Client: The site on bacteriophage N4 adsorption protein B from Crateriforma mixes exposed hydrophobic surface with arginines and loop backbone. How can a minibinder cover the greasy parts while giving the polar groups partners?

The target: MYIPFELIDRGMVSSDQLVQALRHQVALRKPVGQLAVDNQMMRMGEVFDVLAQQRDLAQSSDTRLPFGRVAIQMGYLNRAQLGELMLQQLDQTPGVDEVLVDEGVLDAEVLVGPRRARPDNNDVSGQSA

The starting binder: MKKDLDEAAEELLDAILDGEDFDFKELVKKFEKLAKKYGFKSAMELLEKLEKEGDSGLLIKLFRSIYRQ

Structure prediction before any mutation:
């Protein structure tokens, strides 16, 4: 299940809160090219080469290839390297539920999973006191 | 069956690596379509088969990470 829609469906967040959290999440996401330089898999000049080629390919066709695919075509990355960079990107970016906790919209106990809120229910001081 | 599983793994990985700009909802739909193409009831069934019989640790990690976004 795609978690953001479940959170709305259960009334745990509003649509506006979700949109803001998703925008925040995207802003936290490091580009693959930056990660490639950080991991010493590409030099900055090679990143610019890929960006320029990506632009040229988009102008000559209606298909825009993503950065990583073009980097592989130009020989700057291989598929395993790209997969590791994407995994790092996903791992470094908080999930939308974590962003919502950081914004004070959700409690941290809810982040264990939408279905796991019950194990922590009795620890909520406002209800069980 | 071994070759079919390897082909399925390659198509899943291609979809992920091409999905850098994809809406993750659409990417998940593509996973379900690929699983059906290779005779599985769901993308999760295909993933479990790959985890048990294939050695695609990176693919497994990427797949699971996408479902948590």
């Amino acid at each position: 299940m795609y978690i953001p829609f479940e959170l709305i469906d259960r009334g745990m967040v509003s649509s506006d809160q979700l949109v803001q959290a998703l925008r925040h999440q995207v802003a936290l996401r490091k580009p693959v090219g930056q990660l490639a330089v950080d991991n010493q898999m590409m030099r900055m000049g090679e990143v610019f080469d890929v960006l320029a080629q990506q632009r040229d390919l988009a102008q000559s066709s209606d298909t825009r290839l993503p950065f990583g695919r073009v980097a592989i075509q130009m020989g700057y990355l291989n598929r395993a390297q790209l997969g590791e960079l994407m995994l790092q990107q996903l791992d470094q970016t908080p999930g939308v539920d974590e962003v919502l906790v950081d914004e004070g919209v959700l409690d941290a106990e809810v982040l264990v999973g939408p279905r796991r809120a019950r194990p922590d229910n009795n620890d909520v001081s406002g209800q069980s006191a | 069956m071994k070759k079919d599983l390897d082909e399925a793994a390659e198509e899943l990985l291609d979809a992920i690596l091409d999905g850098e700009d994809f809406d993750f909802k659409e990417l998940v739909k593509k996973f379900e379509k690929l699983a059906k193409k290779y005779g599985f009831k769901s993308a999760m069934e295909l993933l479990e088969k790959l985890e048990k019989e294939g050695d695609s640790g990176l693919l497994i990690k990427l797949f699971r990470s996408i479902y948590r976004q």

Consultant: Every structure and outcome here is computed from modeled complexes, not measured. Initially, binder acids pair with target Arg64, Arg69 and Arg79, while the binder's fourth helix lies against the target from Gly83 to Leu90.

Client: What is expected of L13F+K49Q+Q69K? Binder Leu13 grazes target Arg79, binder Lys49 has no lasting contact, and binder Gln69 hydrogen-bonds to target Gln25 and touches Leu90.

Consultant: Binding likely improves, making this the running best. Binder Phe13 packs against target Arg79, while binder Gln49 stays uninvolved. Binder Lys69 hydrogen-bonds to the backbone of target Leu90 and Thr93, and through its own backbone to target Gln25 and Val96. Both added packing and polar anchoring may help.

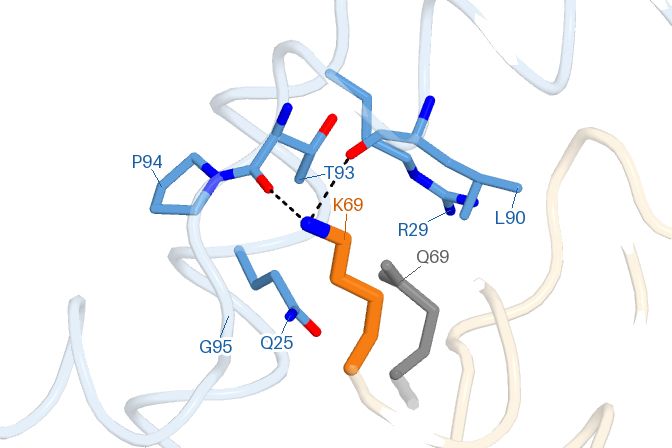
Q69K near target Gln25, Leu90 and Thr93, with the old side chain gray, the new one orange and target residues blue. Throughout, dashed lines are the polar contacts of just the one model drawn; the text follows the consensus of the predictions, so the two can differ.

Client: Is L12V+F22A+F24A a good idea? Binder Leu12 makes no stable contact, binder Phe22's backbone bonds to target Arg29, and binder Phe24 rests on target Gln25, Arg29 and Leu90.

Consultant: A bad idea; predicted binding drops sharply. None of the new residues holds a contact, and binder Lys69 loses target Gln25 and Val96. Removing both rings probably leaves this region poorly supported.

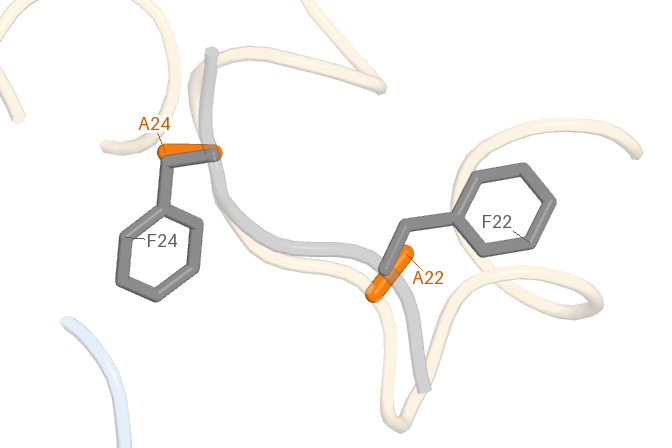
F24A and F22A, with the old binder laid onto the new pose and no target residue near enough to draw.

Client: Would I16L+L58V+L62F+Y67T outcompete the running best? Binder Ile16 touches target Met86; binder Leu58, target Ala80, Gly83 and Glu84; binder Leu62, target Gly83, Met86 and Leu87; and binder Tyr67, target Ile3.

Consultant: No, it is predicted to lose badly, with no reliable placement. Target Gly83 lets helices approach closely, so a differently shaped neighbor may fit poorly.

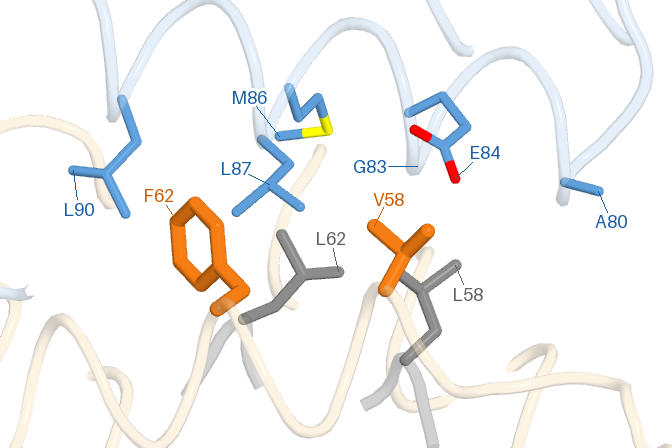
L62F and L58V beside target Ala80, Gly83, Met86 and Leu87.

Client: What's the verdict on E20R+F22M+D23V+Y67E? Binder loop residue Glu20 touches target Val32 and Pro66 and bonds to the backbone of Phe67 and Gly68. Binder Phe22 and Tyr67 contact target Arg29 and Ile3, respectively; binder Asp23 skims target Val26 and Arg29.

Consultant: Unfavorable: much weaker predicted binding, and an uncertain pose. Arginine cannot accept hydrogen bonds from backbone amides as a carboxylate can, which may contribute.

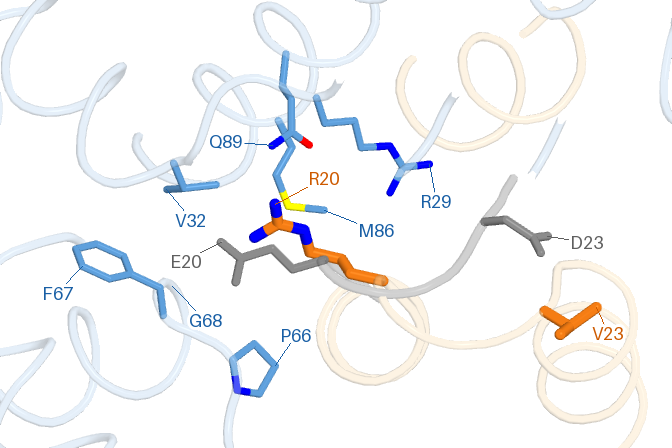
E20R and D23V near target Arg29, Pro66, Phe67 and Gly68.

Client: Is L17T+F22L+D23R positive, negative or null? Binder Leu17, in the first helix, rests on target Arg79 and Leu82; binder Phe22 and Asp23 lie by target Arg29.

Consultant: Strongly negative for predicted affinity, with no trustworthy pose. Threonine offers less hydrophobic cover, and the new arginine may repel target Arg29.

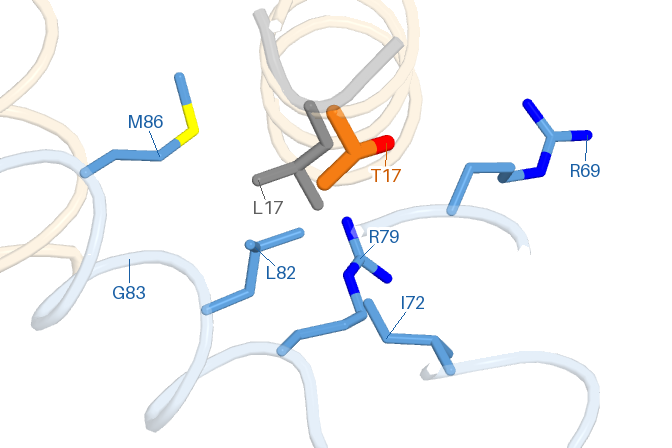
L17T among target Arg69, Arg79 and Leu82.

Client: How does F13I+F22I+F24M+I66A compare? Binder Phe13 leans on target Arg79, binder Phe22 bonds to target Arg29, and binder Phe24 and Ile66 share target Leu90.

Consultant: Binding is likely much impaired, and the complex is unresolved. Losing three rings and trimming an isoleucine could weaken both the interface and the binder's core.

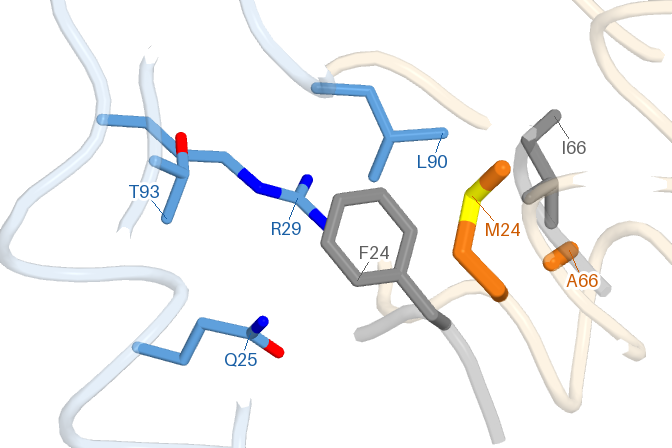
F24M and I66A near target Gln25, Arg29 and Leu90.

Client: Good idea or bad, I16M+K25W+K61L? Binder Ile16, Lys25 and Lys61 touch target Met86, Leu22 and Leu87, respectively.

Consultant: Bad; modeled affinity falls steeply. Binder Leu61 keeps target Leu87, but binder Met16 and Trp25 only graze target Met86 and Phe5. The binder shifts, losing packing at target Val32, Arg79 and Gly83, perhaps because the new shapes fit poorly.

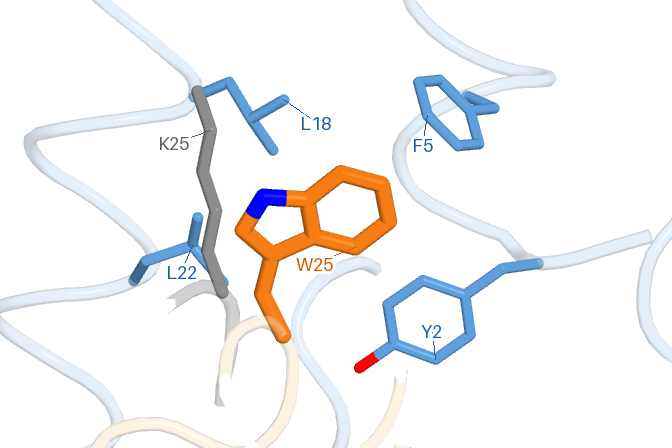
K25W near target Tyr2, Phe5 and Leu22.

Client: Would D18E+E20A+K61I beat the running best? Binder Asp18 forms a salt bridge with target Arg69, binder Glu20 grips the target's Phe67 and Gly68 backbone, and binder Lys61 touches target Leu87.

Consultant: No, it plausibly loses by a wide margin, and no dependable pose emerges. Alanine lacks the carboxylate that holds the target loop, a possible cause.

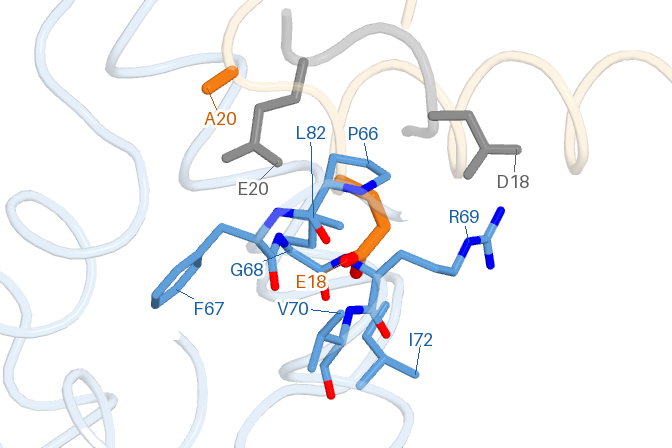
E20A and D18E, laid onto the earlier design's pose, near target Phe67, Gly68 and Arg69.

Client: Your verdict on F22M+S65Q+K69W? Binder Phe22 bonds to target Arg29, binder Ser65 touches target Leu90, and binder Lys69 bonds to target Gln25, Leu90, Thr93 and Val96.

Consultant: Unfavorable: weaker predicted binding. Binder Met22 and Gln65 preserve the old contacts. Binder Trp69 reaches target Pro4 and Leu22 but keeps only the Val96 bond, so its packing may not repay the lost hydrogen bonds.

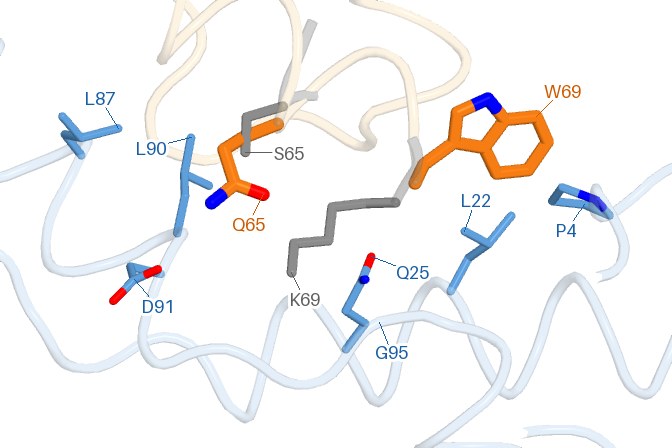
K69W and S65Q near target Pro4, Leu22 and Leu90.

Client: Which way does L17V+E20D+L62R+Y67E move affinity? Binder Leu17 covers target Arg79 and Leu82, binder Glu20 holds the target loop at Gly68, binder Leu62 meets target Gly83, Met86 and Leu87, and binder Tyr67 touches target Ile3.

Consultant: The predicted effect is heavily negative, with the placement left in doubt. Aspartate may fall short of the loop, and arginine puts charge against hydrophobic surface.

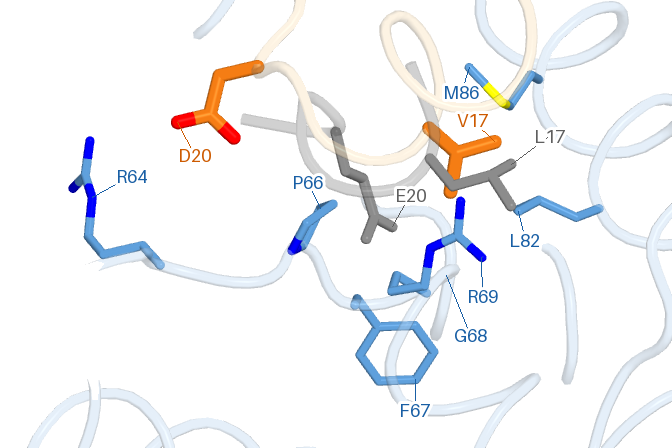
E20D and L17V near target Phe67, Gly68 and Leu82.

Client: What do you expect from F13R+L58F+I66V? Binder Phe13, Leu58 and Ile66 sit against target Arg79, Gly83 and Leu90, respectively.

Consultant: Probably far poorer binding, without a credible pose. The new arginine could repel target Arg79, and a ring could crowd the closely packed helices.

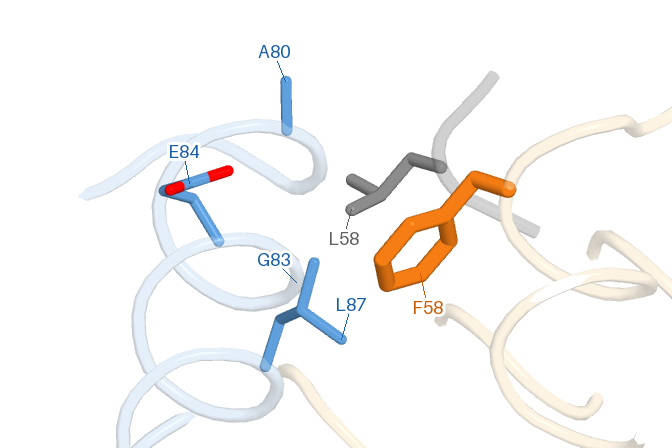
L58F, laid onto the earlier design's pose, beside target Ala80, Gly83 and Glu84.

Client: Is D14E+L62V+K69R a good idea? Binder Asp14 pairs with target Arg69 and Arg79, binder Leu62 covers target Gly83, Met86 and Leu87, and binder Lys69 bonds around target Leu90.

Consultant: No, predicted binding drops greatly. Binder Glu14 keeps its salt bridges and adds a backbone bond to target Arg69. However, binder Val62 loses target Met86, and binder Arg69 loses target Gln25 and Thr93. Those losses may outweigh new contacts with target Tyr2.

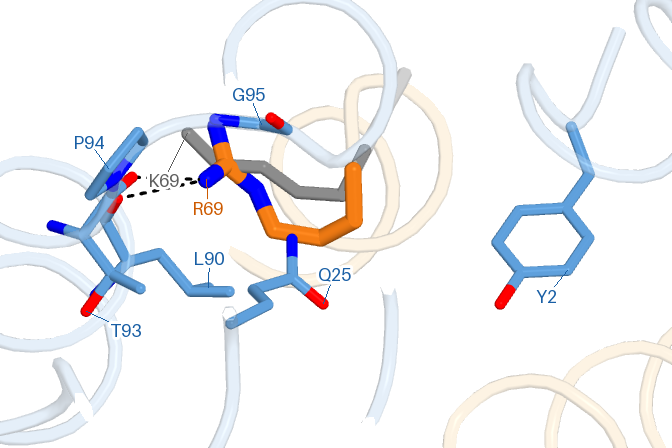
K69R near target Gln25, Leu90 and Thr93.

Client: Could F24V+I60V+S65A outcompete the running best? Binder Phe24 and Ser65 both touch target Leu90; binder Ile60 has no persistent contact.

Consultant: It is expected to fall far behind, and its docking is unclear. All three side chains shrink, possibly leaving gaps, but no single swap can be blamed.

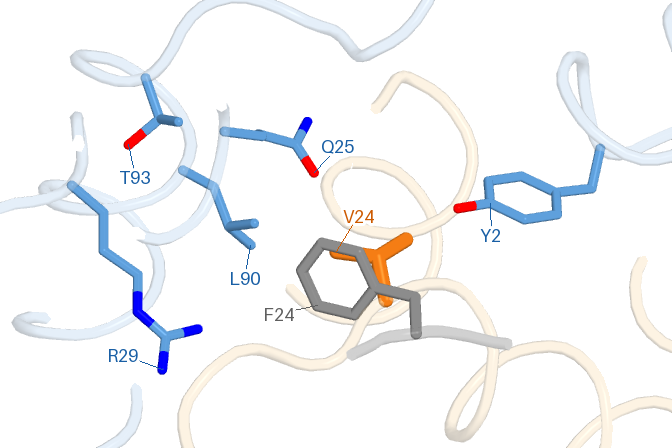
F24V near target Tyr2, Gln25, Arg29 and Leu90.

Client: And the verdict on I16L+D21W+D23W? Binder Ile16 contacts target Met86, while binder loop residues Asp21 and Asp23 brush target Arg29.

Consultant: Very unfavorable for modeled binding, with no convincing arrangement. Bulky rings may disturb the loop while removing negative charge near target arginines.

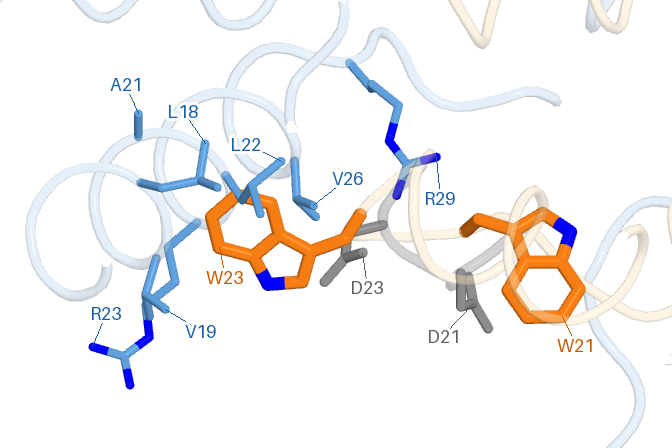
D21W and D23W, laid onto the earlier design's pose, near target Leu22, Val26 and Arg29.

Client: Positive, negative or null for D18L+D23I+L58K? Binder Asp18 pairs with target Arg69, binder Asp23 skims target Val26, and binder Leu58 lies over target Ala80, Gly83 and Glu84.

Consultant: Markedly negative in the prediction, and the pose is unreliable. Leucine cannot keep the salt bridge, and lysine may be costly to bury between helices.

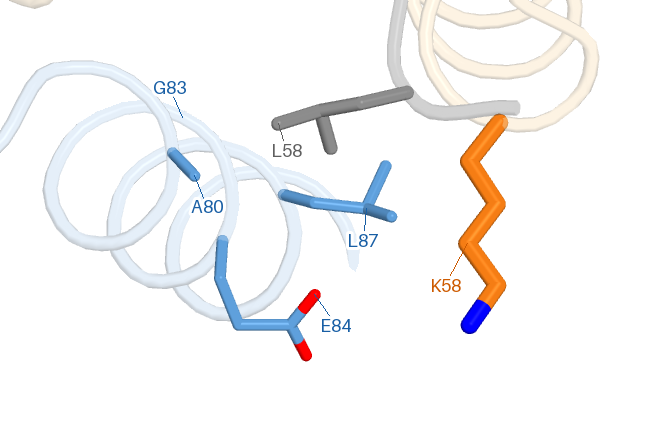
L58K, laid onto the earlier design's pose, beside target Gly83 and Glu84.

Client: How should D23T+F24A+Y67F fare? Binder Asp23 grazes target Val26 and Arg29, binder Phe24 covers target Gln25, Arg29 and Leu90, and binder Tyr67 meets target Ile3.

Consultant: Binding likely suffers severely, with no settled pose. Both candidates containing F24A do poorly, suggesting alanine is too small there, though neither isolates it.

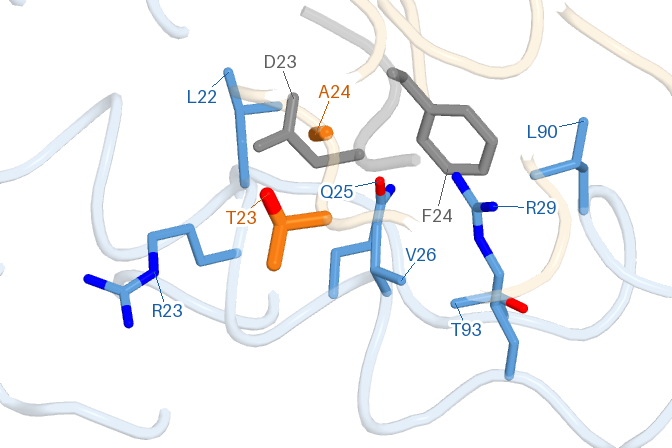
F24A and D23T near target Gln25, Val26, Arg29 and Leu90.

Client: Good or bad, L17F+L58D+R68Q? Binder Leu17 contacts target Arg79 and Leu82, binder Leu58 touches target Gly83 and Glu84, and binder Arg68 brushes target Tyr2 and Ile3.

Consultant: Bad; computed affinity plunges, and the binder's position is ambiguous. Aspartate could repel target Glu84, and phenylalanine may overfill the leucine's space.

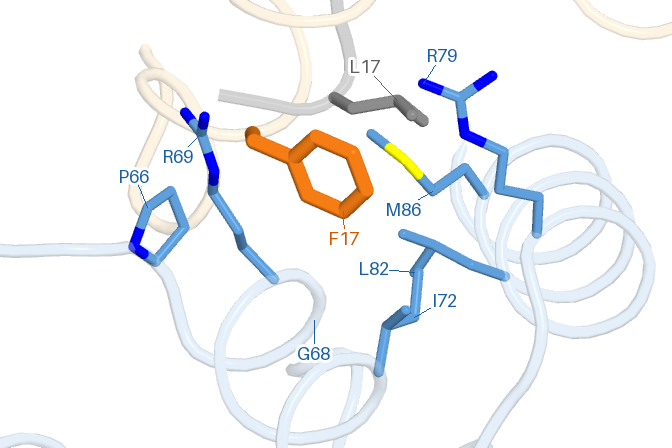
L17F among target Arg69, Arg79 and Leu82.

Client: Would F24V+K25L+Y67F outcompete the running best? Binder Phe24 rests on target Gln25, Arg29 and Leu90, binder Lys25 on target Leu22, and binder Tyr67 on target Ile3.

Consultant: Yes, it plausibly would, and it becomes the running best. Binder Val24, Leu25, Val28 and Phe67 all reach target Tyr2. Binder Leu25 also covers target Phe5 and Leu22, and binder Phe67 touches target Met1. This hydrophobic cluster may explain the gain. F24V and Y67F each appear in earlier losing candidates, so context seems to matter.

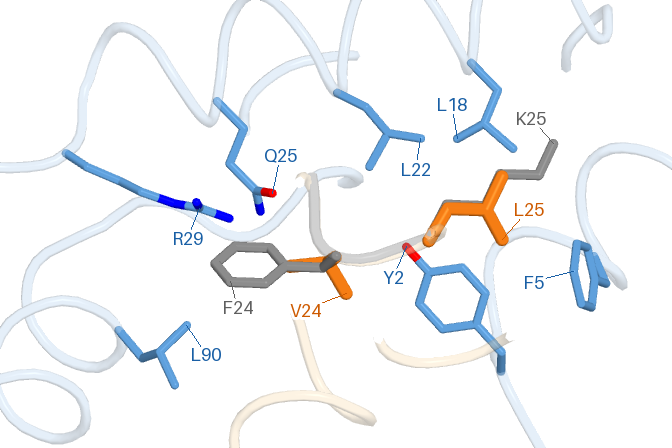
F24V and K25L near target Tyr2, Phe5 and Leu22.

Client: What's the verdict on D14E+D23T+L34V+S65M? In this running best, binder Asp14 pairs with target Arg79, binder Asp23 touches target Leu22, binder Leu34 has no regular contact, and binder Ser65 meets target Leu90.

Consultant: Favorable: stronger predicted binding, so it takes over as the running best. Binder Glu14 bridges target Arg69 and Arg79, binder Thr23 adds target Val26, and binder Met65 spans target Leu87, Leu90 and Asp91. Binder Val34 remains uninvolved, and binder Phe67 loses target Tyr2. Broader coverage probably helps, although D14E and D23T also occur in losing combinations.

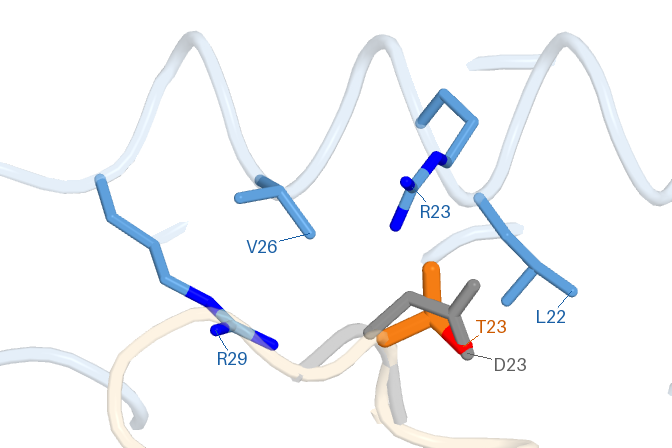
D23T near target Leu22, Val26 and Arg29.

Client: Which design is best overall?

Consultant: The one carrying L13F+K49Q+Q69K, F24V+K25L+Y67F and D14E+D23T+L34V+S65M. It is predicted to bind far better than the start, with a confidently modeled interface.

Its sequence: MKKDLDEAAEELFEAILDGEDFTVLELVKKFEKVAKKYGFKSAMELLEQLEKEGDSGLLIKLFRMIFRK

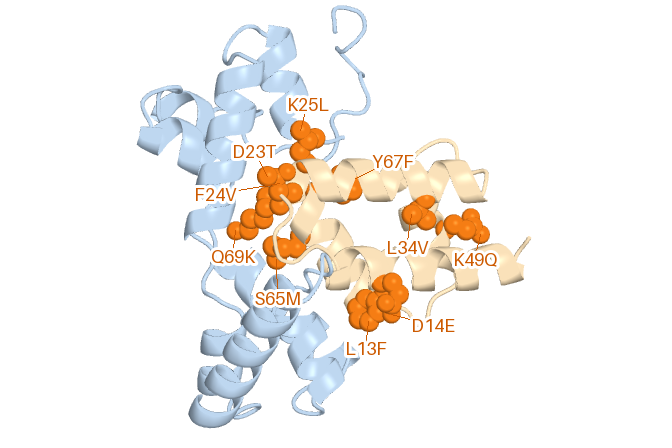
The whole final complex, with the target pale blue, the binder pale orange and side chains that differ from the start as orange spheres.

Client: So what does this target want?

Consultant: The swaps come in groups, so individual preferences are inferences. The predictions favor acids at binder positions 10, 14, 18 and 21, facing target Arg79, Arg69 and Arg64. They also favor binder Glu20 against the backbone of target Phe67 and Gly68, and binder Lys69 bonding to backbone near target Leu90.

Between these anchors, they favor well-fitted hydrophobic side chains. Binder Phe13, Ile16, Leu17, Leu58, Leu62, Met65 and Ile66 cover the target helix from Arg79 to Asp91. Binder Val24 and Leu25 together cover the patch around target Tyr2, with binder Thr23 alongside.

They argue against removing binder Glu20, shrinking binder position 24 to alanine, putting tryptophans in the binder's loop, or bringing charge or aromatic bulk to binder positions 58 and 62, where the helices meet at target Gly83.